# Fitting a minibinder to a PTS EIIB domain

A leucine set between two glycines is the most distinctive residue of this site. It sits in a loop of the target, a PTS EIIB type-2 domain-containing protein from the Terrabacteria group.

Target sequence: MDKRYKITALCGMGLGTSSLARMAIMDYVKGHGIDATVTVADIGSVKSIDADIILTTKSMASHISDDIRSRTTVMYVTNLIKKDEINAKLDEFFAGQAE

Starting minibinder, 79 residues: QLHLSDEEWREVIDELVELIRVLAENPEDREIRRIIRMLYRNYRRFYRRQARNDEEHPEELRFIKEALDELRRLLYANQ

Folding the sequences together gives this model.
């Protein structure tokens, strides 16, 4: 893959769980040789997200505008701490890209 | 955010349970401990704000306090 991806972990309550998610996503992209920028966001910055993938929780769904959804793949996990779920969602996305 | 949906309360609880598990499985990982210490402080501040203001979720608040106490013990047992 020669594309630089933009991946954002989005948490809603300002509690900082996206920091652990960022760590897990960084491990994933490095382990798979994916060139990616990994950022974090919360409700205060959701409008300005510029990303290929948003990883978030279902409670955030109502805060994601149609504009963002039209240009971003939004993926949901039970919570941003579950590394295995994050890995599974990224596997799903990148399996589609390899084709 | 002072008013949480039932789903958001469950997310907070599930997050705290998972933090306990991650810390217990990675007791010597310095970066994980640093991040969880920061998260512990954020969830404790959240708990204190909610405990002052919420009348509708006493069972959830009790569980959150117990989870925070366990995180504190795991983070600071050797100090």
């Amino acid at each position: 893959m020669d594309k630089r991806y933009k991946i954002t972990a989005l948490c809603g309550m300002g509690l900082g769980t996206s920091s652990l998610a960022r760590m897990a996503i960084m491990d994933y992209v490095k382990g798979h040789g994916i060139d990616a920028t990994v950022t974090v966001a919360d409700i205060g910055s959701v409008k300005s997200i510029d990303a290929d993938i948003i990883l978030t929780t279902k409670s955030m769904a109502s805060h994601i505008s149609d504009d963002i959804r039209s240009r971003t793949t939004v993926m949901y996990v039970t919570n941003l701490i579950k590394k295995d779920e994050i890995n599974a969602k990224l596997d799903e996305f990148f399996a589609g890209q390899a084709e | 955010q002072l008013h949480l949906s039932d789903e958001e309360w469950r997310e907070v609880i599930d997050e705290l349970v998972e933090l306990i598990r991650v810390l217990a499985e990675n007791p010597e990982d310095r970066e994980i401990r640093r991040i969880i210490r920061m998260l512990y402080r954020n969830y404790r501040r959240f708990y204190r704000r909610q405990a002052r203001n919420d009348e509708e979720h006493p069972e959830e608040l009790r569980f959150i306090k117990e989870a925070l106490d366990e995180l504190r013990r795991l983070l600071y047992a050797n100090q």

The binder's second helix lies against that leucine, target L15, and the adjoining helix bearing T17, L20 and M23. Its first helix runs past target M13 and S59 to the loop from N79 to K82.

Every structure and outcome here is computed, with no assay behind it. Each variant changes the binder and is compared with the baseline, the best design up to that point.

## F46A

Binder F46, in the second helix, rests against target L15. Cutting it back to alanine lowers predicted affinity. A46 hardly reaches the leucine, so the ring probably supplies useful hydrophobic cover. The baseline keeps F46.

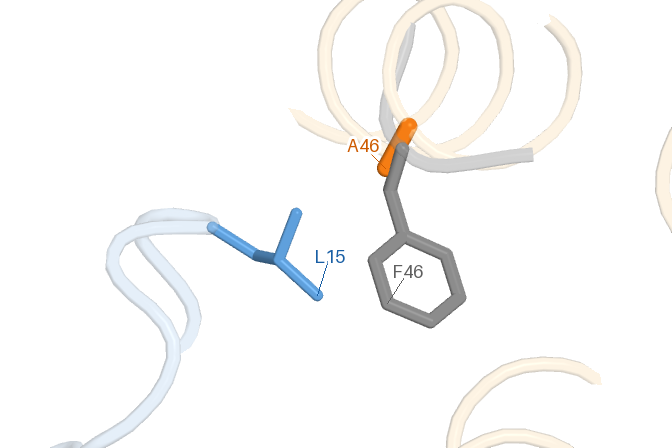
F46A beside target L15, with the old side chain gray, the new one orange and the target blue. Only one of the repeated predictions is pictured each time, with dashes for its possible hydrogen bonds; some don't hold up in repeat predictions, and the text doesn't count them.

## I35M+N42F+Y43T

In the second helix, I35 touches target L20, N42 lies against target L15 and hydrogen-bonds to its backbone, and Y43 meets target L15 and T17. Predicted affinity is much lower, and no reliable pose emerges. Phenylalanine cannot make the asparagine's hydrogen bond, which may contribute, but the three changes cannot be separated.

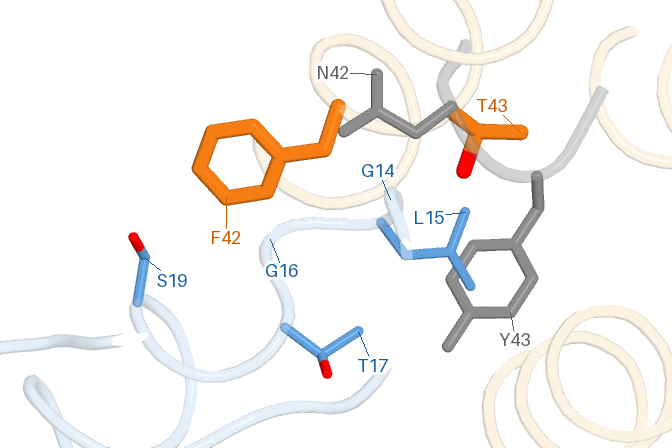
N42F and Y43T with target G14, L15, G16, T17 and S19.

## Y43A

This change removes only the binder ring that lies on target L15 and T17. The variant has lower predicted affinity and is set aside. A43 just grazes L15, and binder L39 loses target L20, although binder E8 gains target M13. With these neighbours, the tyrosine seems to provide packing that nothing replaces.

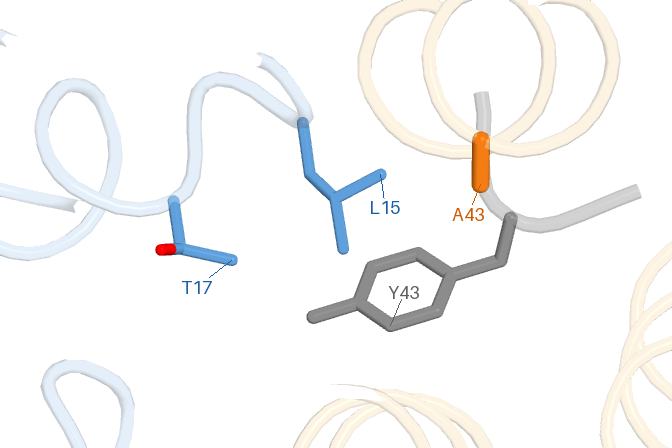
Y43A beside target L15 and T17.

## E18S

Binder E18, in the first helix, touches target I81 and forms a salt bridge with target K82. With serine here, predicted affinity is higher, and E18S enters the baseline.

S18 gives up the salt bridge, keeps I81 and hydrogen-bonds to target N79, while binder E15 gains target T17. An exposed salt bridge often earns little, because water already solvates both charges well. A short polar side chain may let the helix sit more snugly against this loop.

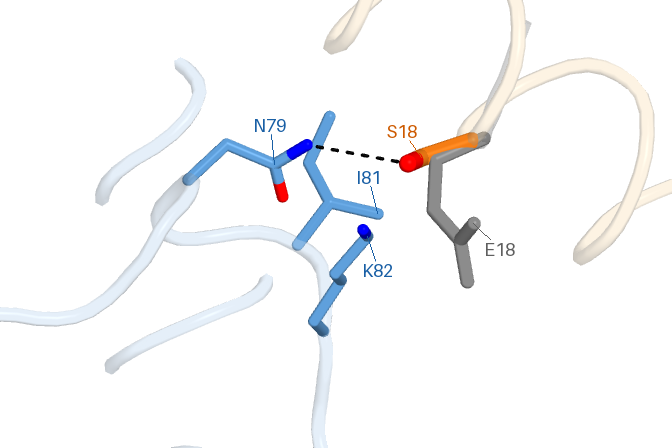
E18S with target N79, I81 and K82.

## E15K

A turn earlier in the helix, binder E15 lies among target T17, N79 and I81. Reversing its charge sends predicted affinity far lower. K15 retains N79 and I81 but not T17. Elsewhere, binder E7 and I32 lose target S59 and M23, and binder F46 gains target M13. These shifts look modest for such a loss, which suggests that the charge itself matters.

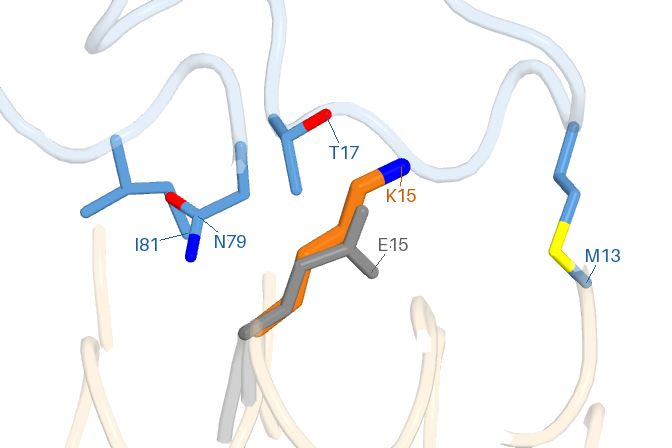
E15K among target M13, T17, N79 and I81.

## Y43D

Aspartate replaces the binder tyrosine that covers target L15 and T17. Predicted affinity comes out much lower. D43 scarcely meets L15, binder N42 loses its hydrogen bond to that residue's backbone, and binder V12 and I32 part from target M13 and M23. A carboxylate beside the leucine is probably costly to desolvate and may unsettle its neighbours.

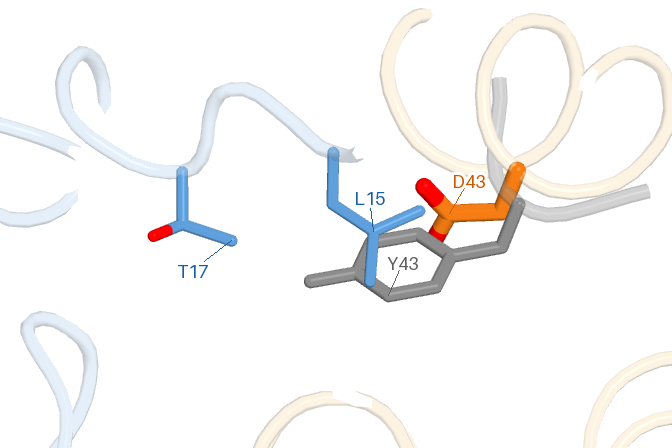
Y43D next to target L15 and T17.

## E11F+E15K+Y43L

Binder E11 hydrogen-bonds from the first helix to target T57 and S59. E15 touches target T17, N79 and I81, and Y43 touches target L15 and T17. Together, the changes give far lower predicted affinity, and the binder cannot be placed with confidence. E15K is damaging enough alone to be a likely cause, so we learn little about the other two.

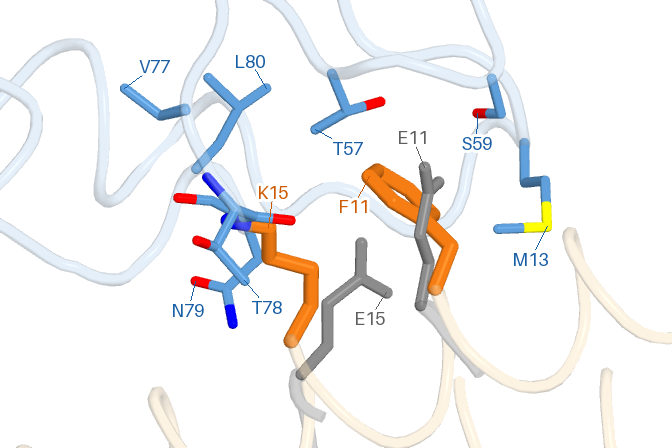
E11F and E15K, laid onto the earlier design's pose, near target M13, T57, S59, N79 and L80.

## E8N+E11R+I32Y

In the first helix, E8 brushes target M13 and S59, and E11 bonds to target T57 and S59. In the second, I32 meets target M23. The result is sharply lower predicted affinity.

Y32 reaches target L20 and M23 and hydrogen-bonds to target D27, but the opposite end loosens. R11 makes none of the glutamate's bonds, N8 has no lasting contact, and binder L4 and E7 lose their partners. The losses around position 11 plausibly outweigh the tyrosine's new contacts, though no change is isolated.

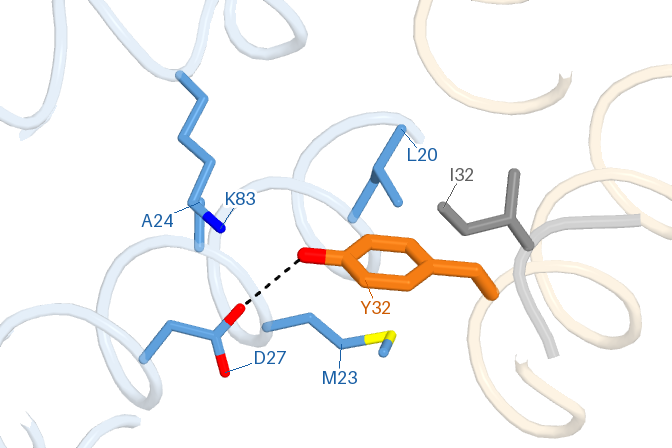
I32Y with target L20, M23, A24, D27 and K83.

## E7W+D14W+N42I

Binder E7 lies against target K58 and S59, while D14 has a backbone hydrogen bond with target N79. On the other helix, N42 bonds to the backbone of target L15. Predicted affinity is far lower than the baseline's, with no trustworthy pose to inspect. Two tryptophans may crowd polar edges of the site, and isoleucine lacks the amide that N42 uses.

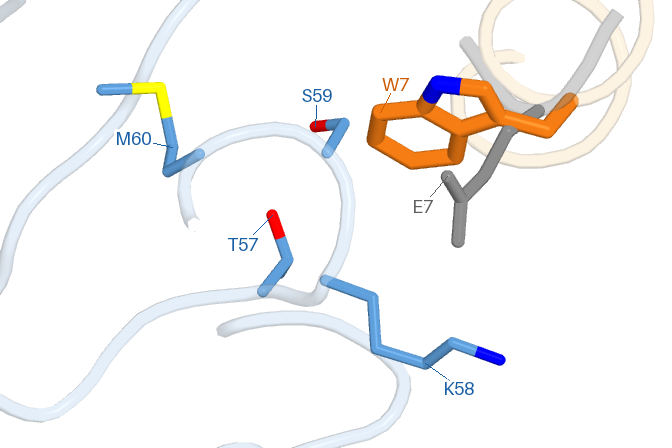
E7W, laid onto the earlier design's pose, beside target T57, K58, S59 and M60.

## E8Q

Binder E8, in glancing contact with target M13 and S59, becomes its neutral amide. Predicted affinity is essentially unchanged, so the baseline stands. Q8 settles against M13, while binder E15 and I32 lose target T17 and M23. The charge at position 8 appears dispensable.

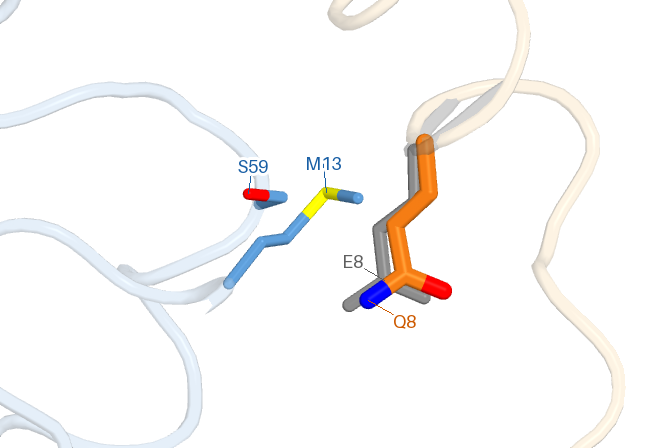
E8Q near target M13 and S59.

## I35T

Threonine replaces the second-helix isoleucine that rests on target L20. This leaves predicted affinity about the same, and I35 stays. T35 still meets L20, although binder I32 loses target M23. Both side chains are β-branched, and threonine probably preserves enough of the shape.

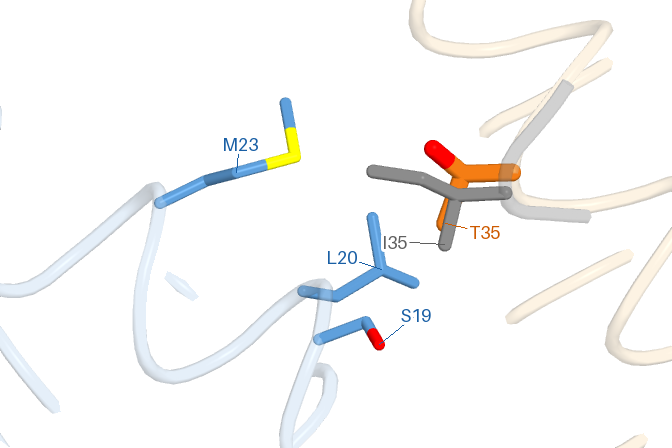
I35T facing target S19, L20 and M23.

## V12S+S18K+I35Y

Binder V12 touches target M13, S18 meets target N79 and I81, and I35 sits on target L20. Changing all three leaves predicted affinity much lower and the pose uncertain. Lost hydrophobic contact, a lysine near target K82 and a bulky ring against the target helix are all possible causes.

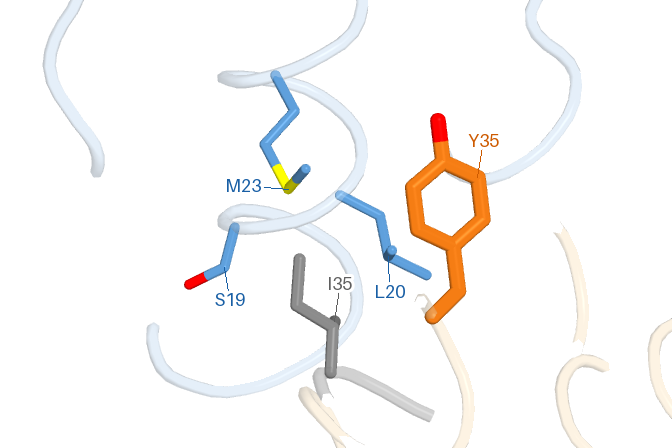
I35Y with target S19, L20 and M23.

## L19R

Binder L19, in the first helix, makes a nonpolar contact with target I81. Arginine lowers predicted affinity steeply, and the complex has no dependable pose. Since this change comes alone, a reasonable inference is that a long, charged side chain fits poorly against that hydrophobic surface.

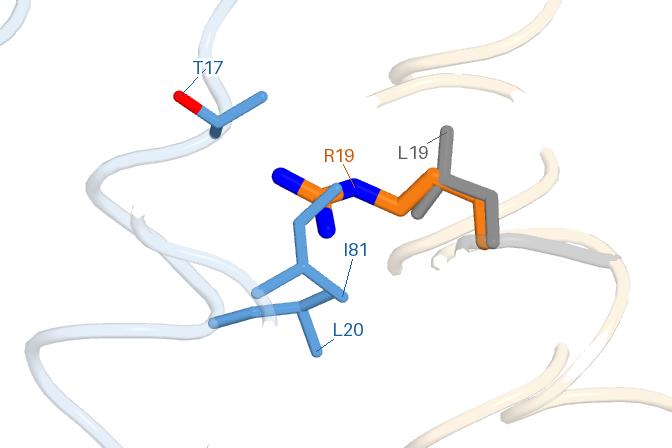
L19R, laid onto the earlier design's pose, near target T17, L20 and I81.

## L4F+E11Q+S18I

L4, in the binder's opening loop, touches target M13. E11 bonds to target T57 and S59, and S18 bonds to target N79 beside I81. Here predicted affinity is far lower, and no convincing arrangement is found. Isoleucine cannot keep the serine's bond, glutamine removes a charge and phenylalanine adds bulk, but their shares are unknown.

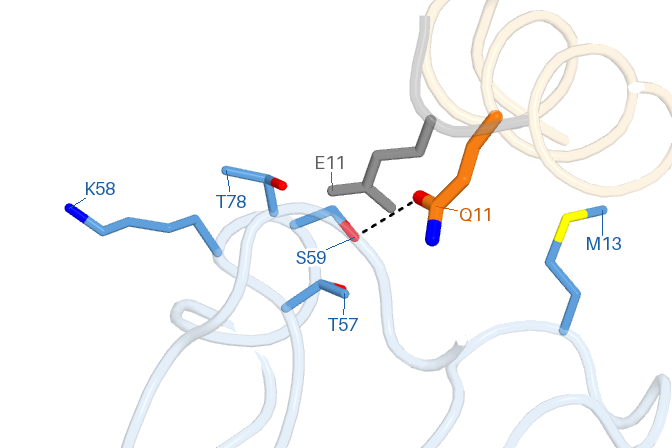
E11Q among target M13, T57, K58, S59 and T78.

## A77I

Binder A77 lies in a loop near the C terminus, with no persistent target contact. Isoleucine makes no appreciable difference to predicted affinity and is not kept. It also stays clear of the target, which probably explains the result.

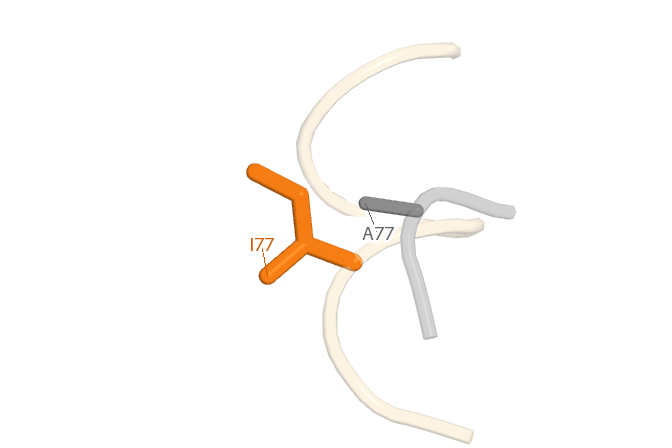
A77I, with no target residue close enough to be drawn.

## V12P+D14N+Y43F

Binder V12 meets target M13, D14 bonds to target N79, and Y43 covers target L15 and T17. Predicted affinity is lower for this combination. P12 and F43 keep their partners, but N14 only skims N79. Binder E7 leaves target K58 and S59, and binder E11 loses its bond to the S59 backbone. Proline may distort the first helix, though it is not tested alone.

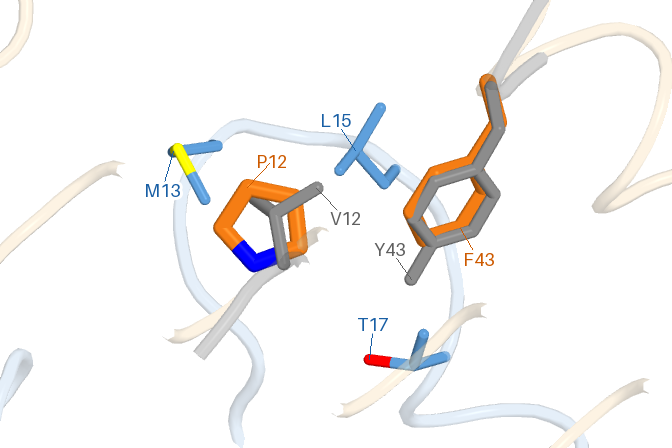
Y43F and V12P with target M13, L15 and T17.

## D29N+L39I+Y43A

D29 sits in a binder loop without a regular target partner. In the second helix, L39 touches target G16 and L20, and Y43 touches target L15 and T17. The variant shows higher predicted affinity, and all three changes join the baseline.

I39 now lies along target L15, G16 and T17, while A43 hardly meets L15 and N29 remains off the interface. Binder E8, E11 and V12 gain packing against target M13, T57 and L15, respectively. Binder E7 loses its contacts, and E11 its bond to the target's S59 backbone.

Y43A alone lowers predicted affinity in the starting design, so context evidently matters. Perhaps I39 and the smaller A43 together let the helices close around the leucine loop, but no variant isolates L39I or D29N, and S18 is now present too.

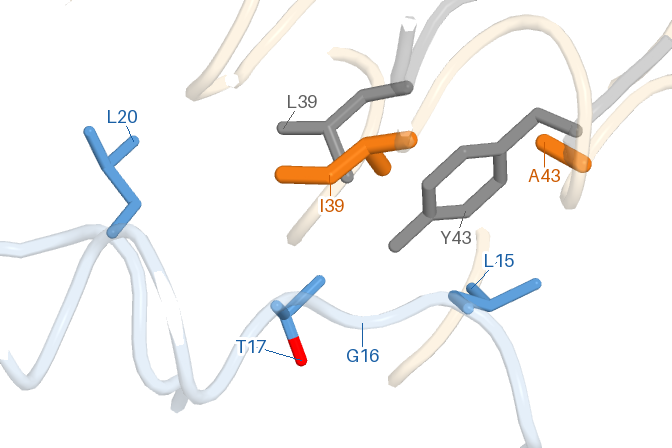
L39I and Y43A with target L15, G16, T17 and L20.

## E11R+E15Q+F46I

Binder E11 bonds to target T57 and S59. E15 touches target T17, N79 and I81 and, in this baseline, bonds to the backbone of target L80. F46 covers target L15. Predicted affinity ends up much lower, and the baseline holds.

I46 still meets L15, but R11 merely grazes S59 and Q15 retains only I81. Binder E8 and V12 also lose target M13 and L15, respectively. Losing both glutamates' hydrogen bonds is a likely cause, in keeping with earlier variants at these positions.

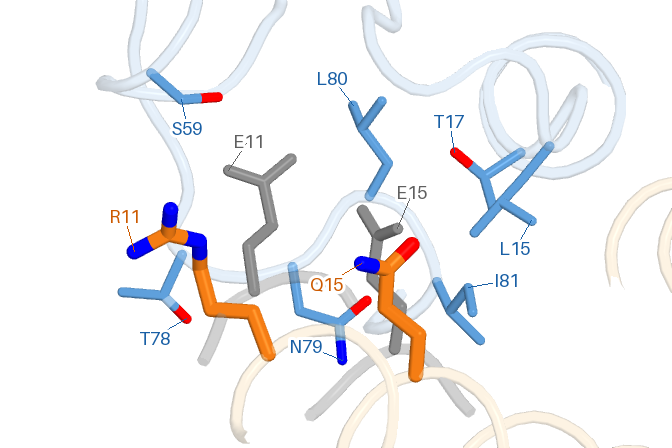
E15Q and E11R near target T17, S59, N79, L80 and I81.

## E18S+D29N+L39I+Y43A in the complex

The best design carries these four changes, and its predicted affinity is much higher than the starting design's.

Final sequence: QLHLSDEEWREVIDELVSLIRVLAENPENREIRRIIRMIYRNARRFYRRQARNDEEHPEELRFIKEALDELRRLLYANQ

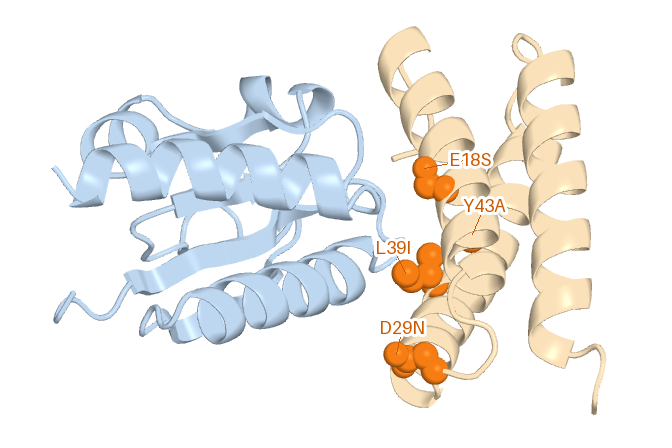
The whole final complex, with the target pale blue, the binder pale orange and the side chains from E18S+D29N+L39I+Y43A as orange spheres.

## What this target wants from a binder

The predictions favor hydrophobic cover for the target's M13 to G16 loop, supplied by binder L4, V12, I39 and F46, with N42 offering an amide to the target's L15 backbone. Binder position 43 depends on its surroundings: tyrosine is preferred to alanine at the start, alanine serves in the design containing I39, and aspartate is strongly disfavored.

Along the first helix, they favor glutamate at 15 facing the target's N79 to I81 stretch, a small hydrogen-bonding residue at 18 for target N79, and leucine at 19 against target I81. Glutamate at 11, bonded to target T57 and S59, also looks worth keeping, although it is only ever changed alongside other residues.

Binder positions 8 and 35 accept glutamine and threonine, respectively, and position 77 lies off the interface. For predicted affinity, the clearest things to avoid are a positive charge at binder position 15 or 19, a negative charge at 43, and trimming away the ring at 46.